# Reading an Interface: A Minibinder Against Hsp15

The target is Hsp15 (HslR), a ribosome-associated heat shock protein, here from Maricaulaceae; the sequence shown may be one domain of it. The binder is a minibinder of 84 residues.

Target sequence: MSDDAKDNAGVRIDIWLFRARFAKSRAVAAERIASGRIRLERQGQINPVRKPAQTVQPGDFLTLPLKSGPLRIEICALGTRRGPAAEAMALYRVVDIAGP

Starting binder sequence: EKSIEEQVKEAKKLLLKQIEKLKKGEPTDEAETLKLAFDVMDKIMKEMENGDDESDDKYIELAAELMILIQEYEELLKKKKKSQ

Structure prediction before any mutation:
């Protein structure tokens, strides 16, 4: 099988949330995604995400619903694994958070 | 022993001081500053791993608060390097 998906495709959002440490496991990521409250912004279009297999790519924005309000991030890299905090932090930048 | 919330508060104070130094054109210790900030980030992630799922949002929010300051610090460092 060719390995061409990594060169030009995104990564599944459940994997990405796990790598970026927004979820402790892919199962937890899938539960957050299934709630339908995560938003994906791509090329000016904002849509809900319900499928854990939905791909994400650098330049996408995600809005994650947290208890204190939405967290908006920009995806900067896809990563290769769930690494330590510094590696996870390199995968995204925080654009906006609610509250003080 | 300090709570994670207090450790995050102290790390944010450190980063704000270093950010202000960069804005004034003063030198900072980049490696030491980022090491301390990432150490607190690692602790946040460890507490999230060990906690119940109901606490996850708290830890994600603490990490995001610290991350904003780390990102501002790193962006200012990039500007300083380009202007030199």
């Amino acid at each position: 099988m060719s390995d061409d998906a990594k060169d030009n495709a995104g990564v599944r959002i459940d994997i990405w949330l796990f790598r970026a440490r927004f979820a402790k496991s892919r199962a937890v990521a899938a539960e957050r995604i299934a709630s339908g409250r995560i938003r994906l912004e791509r090329q000016g279009q904002i849509n809900p995400v319900r499928k854990p297999a939905q791909t994400v790519q650098p330049g996408d924005f995600l809005t994650l619903p947290l208890k204190s309000g939405p967290l908006r991030i920009e995806i900067c890299a896809l990563g290769t694994r769930r690494g330590p905090a510094a590696e996870a932090m390199a995968l995204y930048r925080v654009v906006d958070i609610a509250g003080p | 022993e300090k709570s994670i919330e207090e450790q995050v508060k102290e790390a944010k104070k450190l980063l704000l001081k270093q950010i202000e130094k960069l804005k004034k054109g003063e030198p900072t210790d980049e490696a030491e500053t980022l090491k301390l900030a990432f150490d607190v980030m690692d602790k946040i992630m460890k507490e999230m791993e060990n906690g119940d799922d109901e606490s996850d949002d708290k830890y994600i929010e603490l990490a995001a608060e610290l991350m904003i300051l780390i990102q501002e610090y790193e962006e200012l460092l990039k500007k300083k390097k380009k202007s030199q």

The site on the target mixes greasy and positively charged surface. Target helix residues Ala85, Ala86 and Met89 sit near the loop residues Arg21, Phe22, Lys24 and Arg82. Further along come target Arg32, Leu66, Lys67, Ser68 and Leu71, then Arg93, Val94 and Ile97. The binder covers this surface with its helices 2 and 3 and the loop between them.

Every structure and every effect on binding described here is computed by a structure prediction model; none is measured in a laboratory.

Each variant below is built on the current lead, the best design so far, which at first is the starting design. Try to guess each outcome before reading the answer.

## 1. I60R

Q: Binder Ile60, on helix 3, packs against target Phe22 and Leu66. What happens when the mutation I60R puts a long, positively charged side chain there?

A: Predicted binding is far weaker, so the lead stays as it is. Arg60 still packs on target Phe22 but loses Leu66 and lies close to target Arg32, while binder Asp56 loses its salt bridge with target Lys24. The likely reason is charge: a positive group replaces a greasy one beside another positive group.

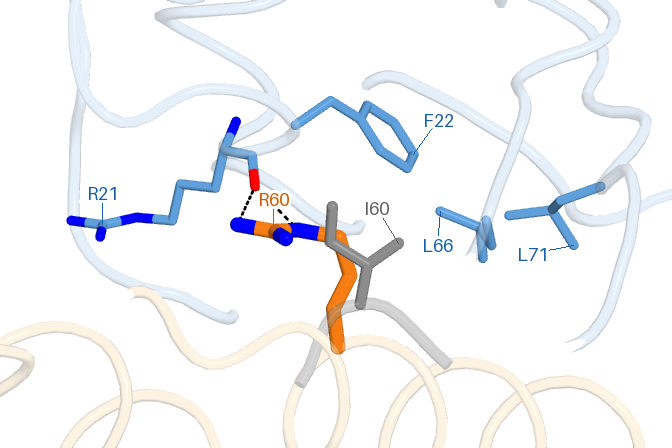
Close-up of I60R, with the old side chain in gray, the new one in orange and target residues Arg21, Phe22, Leu66 and Leu71 in blue. Each close-up shows one of several predicted models, with close polar atoms joined by dashes; the text goes by what most predictions agree on, which may be fewer bonds.

## 2. M45W, D57E, Q71W

Q: Binder Met45 packs on target Arg21 and Ala85. Asp57 forms a salt bridge with target Arg32, packs on Leu66 and Lys67, and hydrogen-bonds to the backbone of Lys67. Gln71 packs on target Arg93 and Val94 and hydrogen-bonds to the backbone of Val94. What do M45W, D57E and Q71W do together?

A: This variant scores far below the current lead, which is kept. Trp45 reaches more of the target, adding Ala88 and Met89, but Glu57 now pairs with target Arg37 instead of Arg32, and Trp71 keeps its packing without the hydrogen bond. Perhaps the added bulk disturbs the fit, though the three mutations can't be separated.

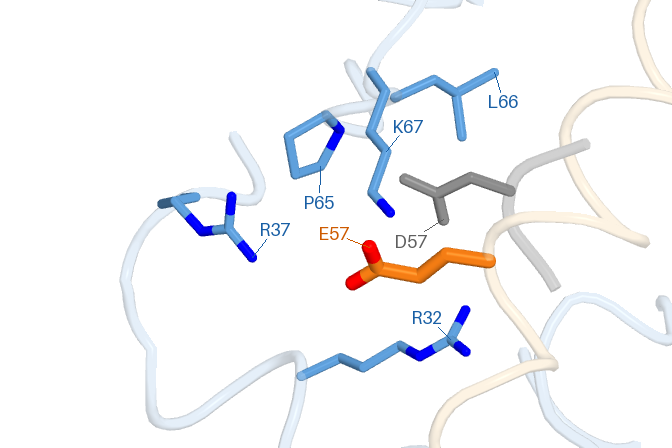
Close-up of D57E, with target residues Arg32, Arg37, Pro65, Leu66 and Lys67.

## 3. M41V, I60Y

Q: Binder Met41 packs on target Ala85 and Met89, and Ile60 on target Phe22 and Leu66. How does the lead respond to M41V with I60Y?

A: The pair is computed to be strongly unfavorable, and neither mutation is kept. Val41 hardly reaches Ala85 and Met89. Tyr60 packs on target Arg21 and Phe22 and gains hydrogen bonds to the backbone of Arg21, Phe22 and Ala23, yet contacts from binder Met48 and Asp56 to target Lys24 vanish. Valine's smaller size may explain part of the loss; the new hydrogen bonds evidently don't make up for it.

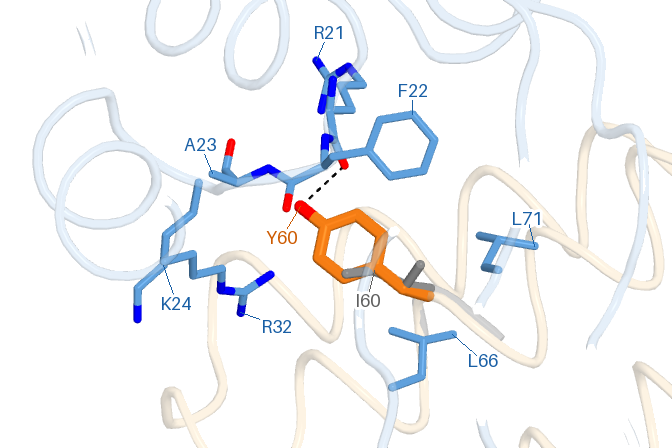
Close-up of I60Y, with target residues Arg21, Phe22, Ala23, Lys24, Arg32, Leu66 and Leu71.

## 4. E49D, D57S

Q: Binder Glu49 makes salt bridges with target Arg21 and Arg82, and Asp57 holds Arg32 and the Leu66-Lys67 stretch. What follows from E49D, which keeps the charge, combined with D57S, which removes it?

A: Predicted affinity is much lower, and the lead is unchanged. Asp49 keeps both salt bridges, while Ser57 has only slight contact with target Arg32 and Lys67. Two binder contacts with target Lys24, from Met48 and Asp56, are also gone. The missing negative charge at 57 is a plausible cause, but the pair leaves it unproven.

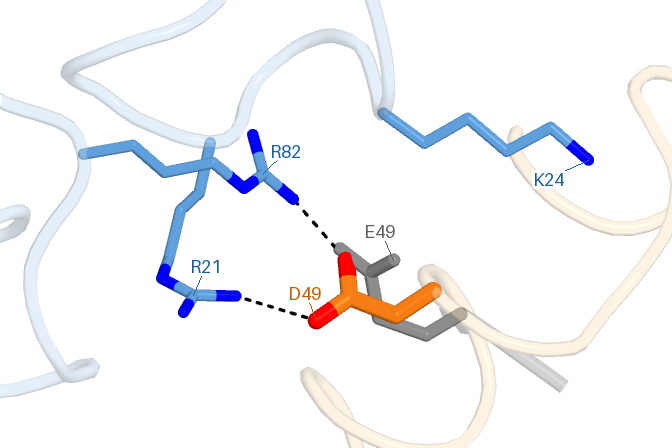
Close-up of E49D, with target residues Arg21, Lys24 and Arg82.

## 5. M45L, E49K

Q: Met45 packs on target Arg21 and Ala85, and Glu49 pairs with target Arg21 and Arg82. What do M45L and E49K do, the second of which reverses a charge?

A: The modelled interaction gets much weaker, so both mutations are dropped. Leu45 keeps the same two neighbors, and binder Asp42 gains packing on Ala85, but Lys49 has no lasting contact with the target. Like charges probably repel here, since Lys49 faces a surface that already holds two arginines.

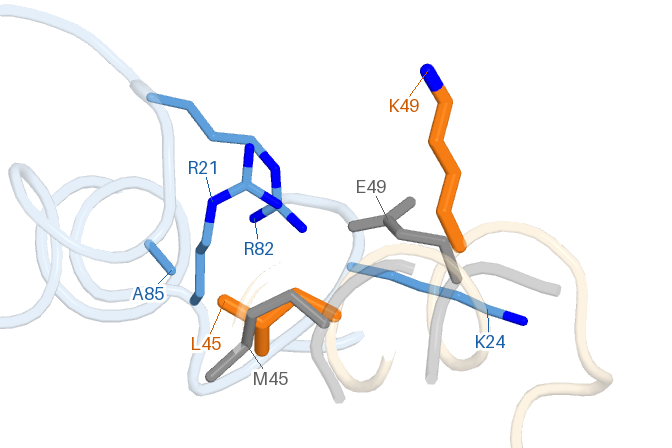
Close-up of M45L and E49K, with target residues Arg21, Lys24, Arg82 and Ala85.

## 6. M48Q, E61Q, A64F

Q: The backbone of binder Met48 hydrogen-bonds to target Lys24. Glu61 packs on target Leu66 and Ser68 and hydrogen-bonds to Ser68, and Ala64 packs on Leu71. What do M48Q, E61Q and A64F do?

A: This variant falls far short of the lead in predicted binding and is set aside. Phe64 gains packing on target Leu66 and Val94, and Gln61 keeps a hydrogen bond to Ser68. Meanwhile Asp56 trades target Lys24 for Arg32, and Asp57 loses contacts with Leu66 and Lys67. Phenylalanine's size may force that shift, though the blame can't be assigned.

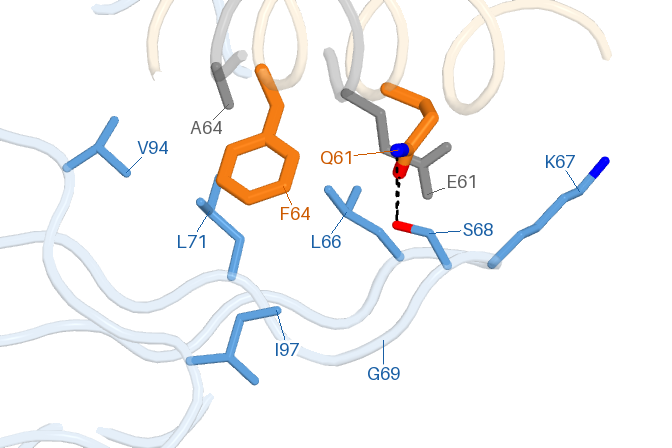
Close-up of E61Q and A64F, with target residues Leu66, Lys67, Ser68, Gly69, Leu71, Val94 and Ile97.

## 7. F38V, D57N, A64I

Q: Binder Phe38 packs on target Ala86 and Met89, Asp57 pairs with Arg32, and Ala64 sits on Leu71. What is the effect of F38V, D57N and A64I?

A: Predicted binding is far weaker, and the current lead stands. Ile64 gathers new packing on target Phe22, Tyr92 and Val94. Against that, Val38 retains only slight contact with Ala86, and Asn57 has little hold on Arg32 or Lys67. A smaller side chain at 38 and a lost charge at 57 could both contribute.

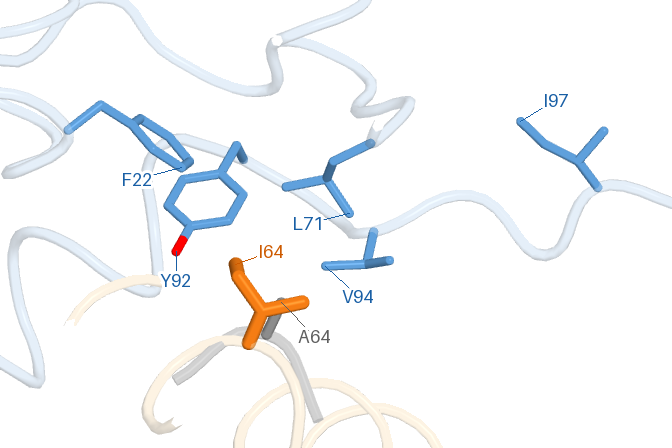
Close-up of A64I, with target residues Phe22, Leu71, Tyr92, Val94 and Ile97.

## 8. Q71L

Q: Gln71 packs on target Arg93 and Val94 and hydrogen-bonds to the backbone of Val94. What if Q71L, on its own, swaps this polar side chain for a greasy one of similar size?

A: The single mutation is computed to be very unfavorable, and Gln71 stays. Leu71 still packs on target Val94, but the hydrogen bond and the Arg93 contact are gone. At a distance, binder Asp57 also loses its contacts with Leu66 and Lys67. That wider shift may matter more than the local change, but the contacts don't settle it.

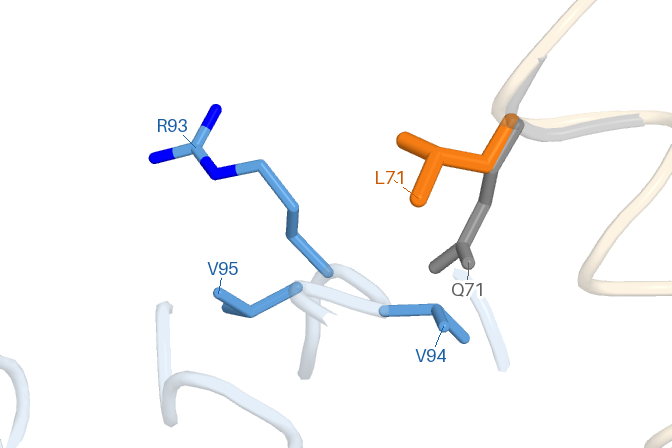
Close-up of Q71L, with the old binder laid onto the new pose and target residues Arg93, Val94 and Val95.

## 9. F38M, E61K, E65G

Q: Phe38 packs on target Ala86 and Met89, Glu61 packs on Leu66 and Ser68 and hydrogen-bonds to Ser68, and Glu65 only grazes Ile97. How do F38M, E61K and E65G fare?

A: The variant scores below the current lead, by a plain margin, and isn't adopted. Met38 keeps both neighbors and Gly65 still only grazes Ile97, whereas Lys61 keeps just the packing on Ser68. Reversing the charge at 61, on a target surface rich in positive residues, is a likely contributor among the three.

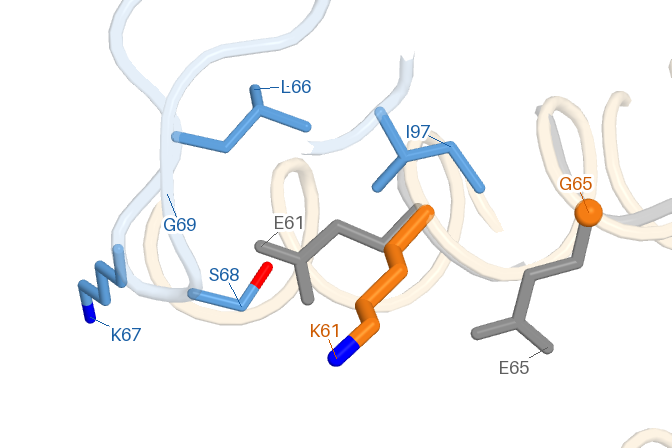
Close-up of E61K and E65G, with target residues Leu66, Lys67, Ser68, Gly69 and Ile97.

## 10. F38L, D57N

Q: Phe38 packs on target Ala86 and Met89, and Asp57 makes its salt bridge with Arg32. What do F38L and D57N do as a pair?

A: Predicted affinity drops sharply, so the lead carries on unaltered. Leu38 keeps target Met89 but not Ala86. Asn57 holds Arg32 through a hydrogen bond, without the salt bridge or the contacts with Leu66 and Lys67. Losing the negative charge next to an arginine probably costs something, though Leu38 may share the responsibility.

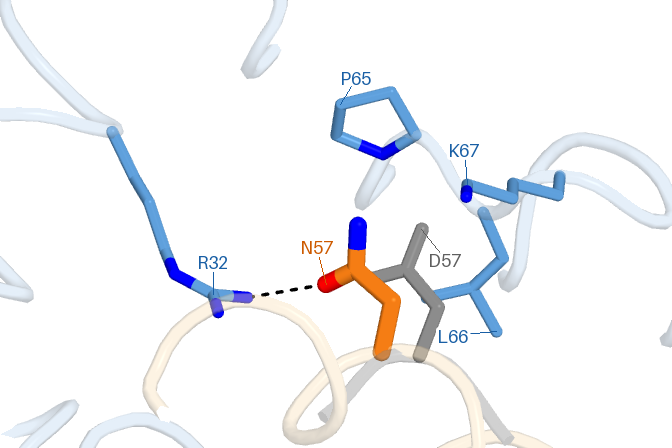
Close-up of D57N, with target residues Arg32, Pro65, Leu66 and Lys67.

## 11. A63S, M67N

Q: Binder Ala63 has no lasting contact with the target, while Met67 packs on target Met89 and Val94. What happens with A63S and M67N, which both add polarity?

A: Predicted binding is stronger, and the variant becomes the current lead, carrying both mutations forward. Asn67 keeps its packing on Met89 and Val94 and adds a hydrogen bond to target Tyr92; Ser63 still touches nothing steadily. The polar group at 67 is the likelier source of the gain, though the two are not tested apart.

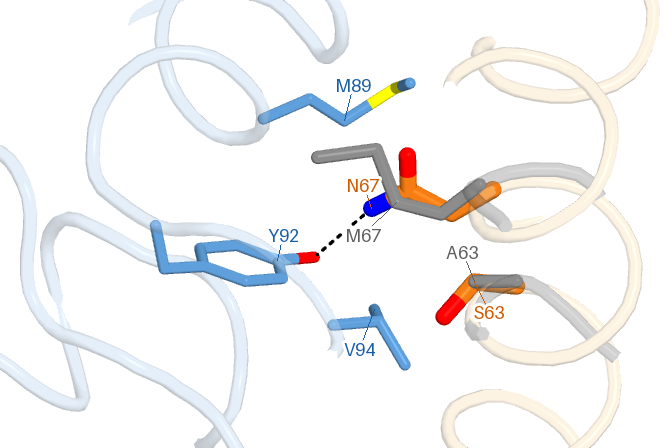
Close-up of M67N and A63S, with target residues Met89, Tyr92 and Val94.

## 12. D53Y, D57M

Q: In the current lead, Asp53 forms a salt bridge with target Lys24, and Asp57 forms one with Arg32 while also contacting Leu66 and the backbone of Lys67. What do D53Y and D57M do?

A: The modelled interaction becomes much weaker, and both aspartates are retained. Tyr53 packs on target Val28 instead, and Met57 makes only slight contact with Arg32, Pro65 and Lys67. Two negative charges facing positive target residues disappear at once, which plausibly explains the fall.

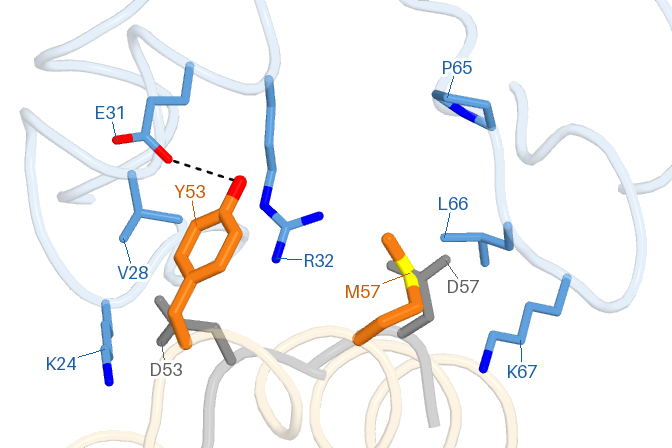
Close-up of D57M and D53Y, with target residues Lys24, Val28, Glu31, Arg32, Pro65, Leu66 and Lys67.

## 13. M45F

Q: Met45 packs on target Arg21 and Ala85. What does M45F do by itself, placing a flat aromatic ring there?

A: It scores above the current lead and replaces it, so Phe45 joins Ser63 and Asn67. Phe45 packs on the same two target residues, and binder Asp42 now packs on Ala85 as well. An aromatic ring probably suits this spot, between the greasy Ala85 and the long side chain of Arg21, better than methionine does.

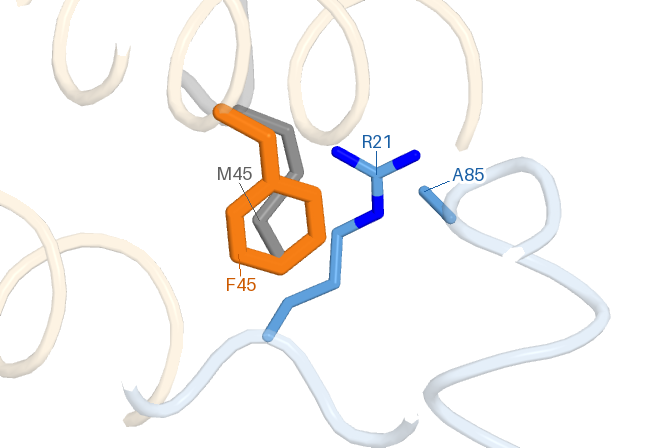
Close-up of M45F, with target residues Arg21 and Ala85.

## 14. F45R, E49I, A64T

Q: Phe45 packs on target Arg21 and Ala85, Glu49 pairs with Arg21 and Arg82, and Ala64 rests on Leu71. How does the lead take F45R, E49I and A64T?

A: Very badly by prediction, and the lead is kept. The model doesn't settle on a reliable placement for this binder, so no new contacts can be described. Arginine at 45 would put positive charge beside target Arg21, a probable problem, but the three mutations are inseparable.

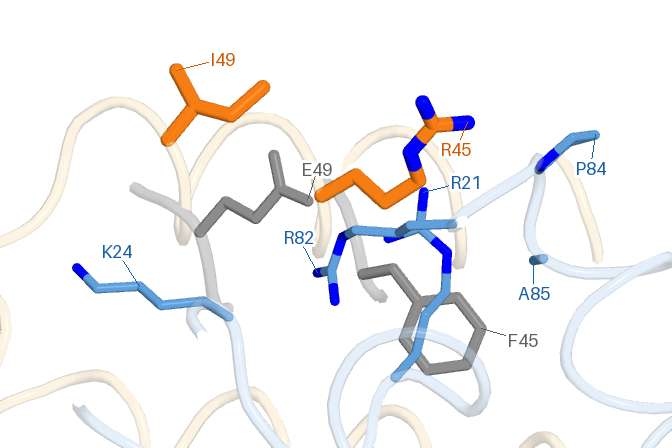
Close-up of F45R and E49I, with target residues Arg21, Lys24, Arg82, Pro84 and Ala85.

## 15. Q71A

Q: Gln71 packs on target Arg93 and Val94 and hydrogen-bonds to the backbone of Val94. What if Q71A trims the side chain almost to nothing?

A: Predicted affinity is essentially unchanged, and the lead keeps Gln71. Ala71 makes no lasting contact with the target. The glutamine contacts therefore seem to add little in this lead, which suggests that losing them isn't enough to explain the poor result of Q71L.

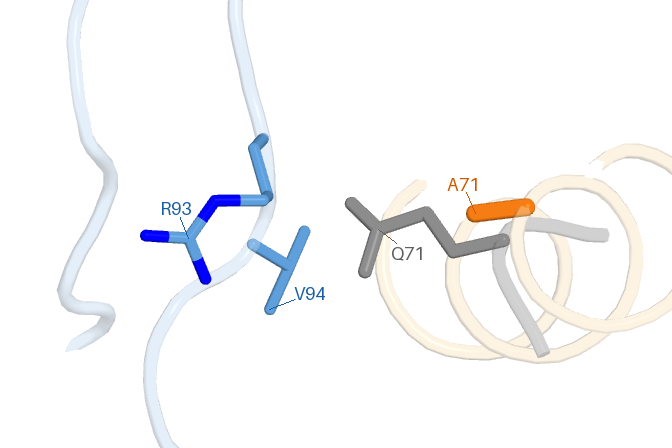
Close-up of Q71A, with target residues Arg93 and Val94.

## 16. F45I, E49F

Q: Phe45 packs on target Arg21 and Ala85, and Glu49 makes salt bridges with Arg21 and Arg82. What do F45I and E49F do together?

A: The combination is predicted to bind far more weakly, and neither change is kept. Ile45 holds the same two target residues, but Phe49 merely brushes Lys24 and Arg82, and binder Glu61 loses its packing on Ser68. Loss of the aromatic ring at 45 may contribute; the contacts alone don't account for so large a drop.

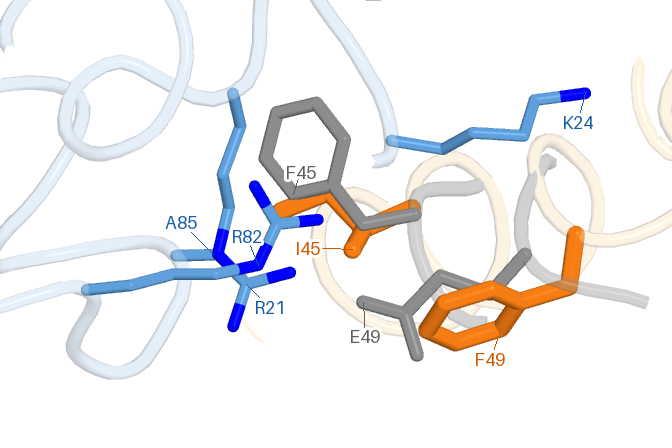
Close-up of F45I and E49F, with target residues Arg21, Lys24, Arg82 and Ala85.

## 17. E49V

Q: Glu49 makes salt bridges with target Arg21 and Arg82. What does E49V do alone, removing the charge?

A: The variant scores level with the current lead, which remains in place with Glu49. Val49 has only slight contact with target Lys24 and Arg82. The salt bridges look dispensable in this model, perhaps because charged groups exposed to water gain little from pairing.

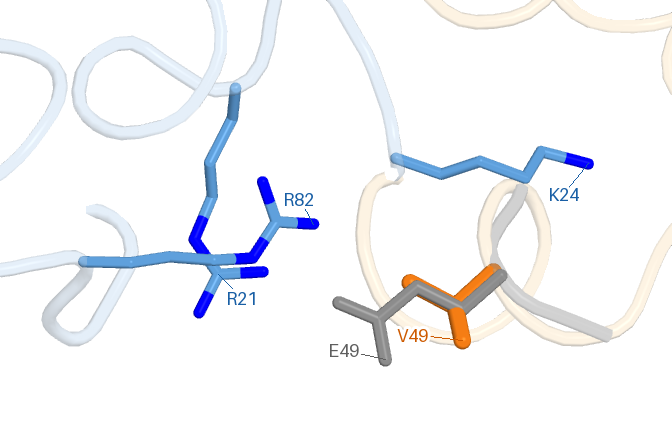
Close-up of E49V, with target residues Arg21, Lys24 and Arg82.

## 18. E49F, G51K, E54K

Q: Glu49 pairs with target Arg21 and Arg82, the backbone of Gly51 hydrogen-bonds to Lys24, and Glu54 has no lasting contact. What do E49F, G51K and E54K do?

A: Predicted binding is much weaker, and the lead is untouched. Phe49 and Lys51 each have only slight contact with target Lys24, and Lys54 has none that lasts. The backbone bond from Met48 and the salt bridge from Asp53, both to Lys24, are lost. Added positive charge near Lys24 is a reasonable suspect, but not an isolated one.

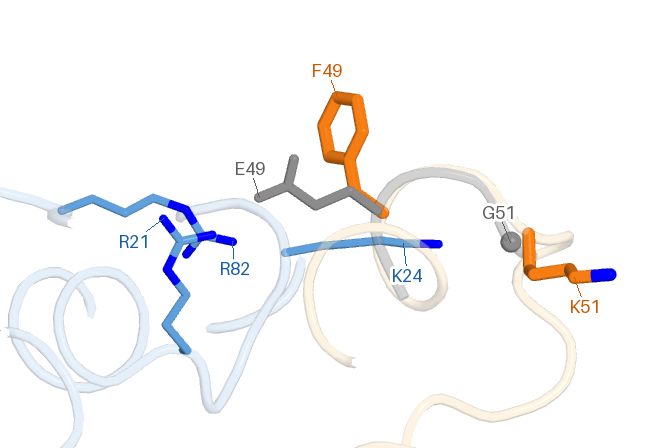
Close-up of E49F and G51K, with target residues Arg21, Lys24 and Arg82.

## 19. M48F, E65Q, Q71H

Q: Met48 packs on target Ala23 and its backbone hydrogen-bonds to Lys24. Glu65 grazes Ile97, and Gln71 contacts Arg93 and Val94. What do M48F, E65Q and Q71H do?

A: The variant is computed to be favorable, scoring above the current lead, and all three mutations are adopted. Phe48 packs on target Arg21, Phe22, Ala23 and Lys24. His71 hydrogen-bonds to the backbone of Met89 and Tyr92 and packs on Arg93, while Gln65 still only grazes Ile97. Phe45 also gains packing on Ala88 and Met89. The larger aromatic surface at 48 is a likely help, but the credit can't be divided.

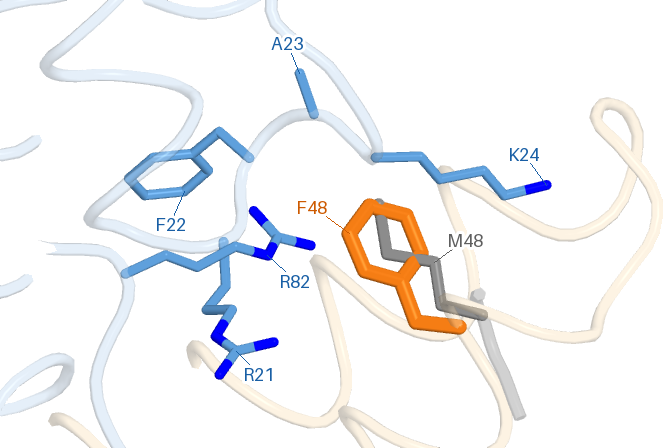
Close-up of M48F, with target residues Arg21, Phe22, Ala23, Lys24 and Arg82.

## The overall best design

This last variant is the best of the series. It carries M45F, M48F, A63S, E65Q, M67N and Q71H, and its predicted binding is far stronger than that of the starting design.

Final binder sequence: EKSIEEQVKEAKKLLLKQIEKLKKGEPTDEAETLKLAFDVMDKIFKEFENGDDESDDKYIELSAQLNILIHEYEELLKKKKKSQ

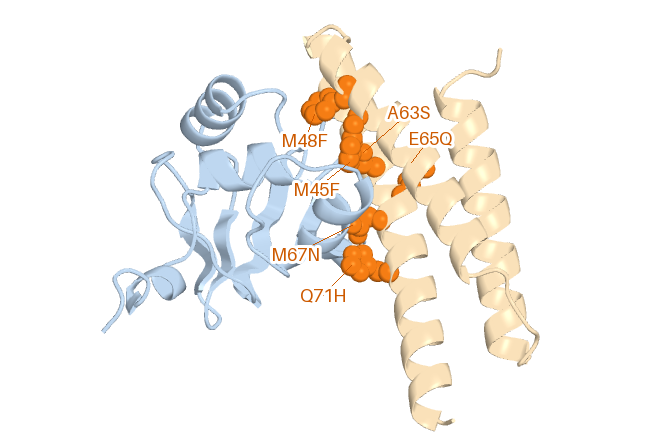
The whole final complex, with the target in pale blue, the binder in pale orange and the side chains that differ from the start as orange spheres.

## What this target wants from a binder

The predictions favor a greasy, aromatic face on binder helix 2. Phe38 covers target Ala85, Ala86 and Met89, and variants with valine, leucine or methionine there all score lower, though always alongside other mutations. At 45, phenylalanine beats methionine in a clean single test. Phe48 arrives in a successful group, so its own share is unknown.

Helix 3 needs negative charge facing the target's lysines and arginines. Asp57, which meets Arg32 and Lys67, is the most consistent case: every variant that replaces it falls far behind, even with glutamate, but never as a lone mutation. Asp53 and Asp56 face Lys24. Not every salt bridge counts equally, since valine replaces Glu49 at no predicted cost.

Ile60 should stay greasy against Phe22 and Leu66; arginine there is strongly unfavorable on its own. Small Ala64 suits Leu71, as variants with larger side chains there do poorly, again in company. Position 67 favors asparagine, which in the final model hydrogen-bonds to the backbone of Met89, Tyr92 and Val94. Position 71 tolerates alanine and accepts histidine within a successful group, but leucine alone is predicted to be costly.

What to avoid, above all, is added positive charge against this already positive surface. The evidence is cleanest at 60 and only suggestive at 45, 49, 51 and 61, where other mutations come along. It is also wise not to count contacts as proof: several variants gain packing or hydrogen bonds and still score far lower.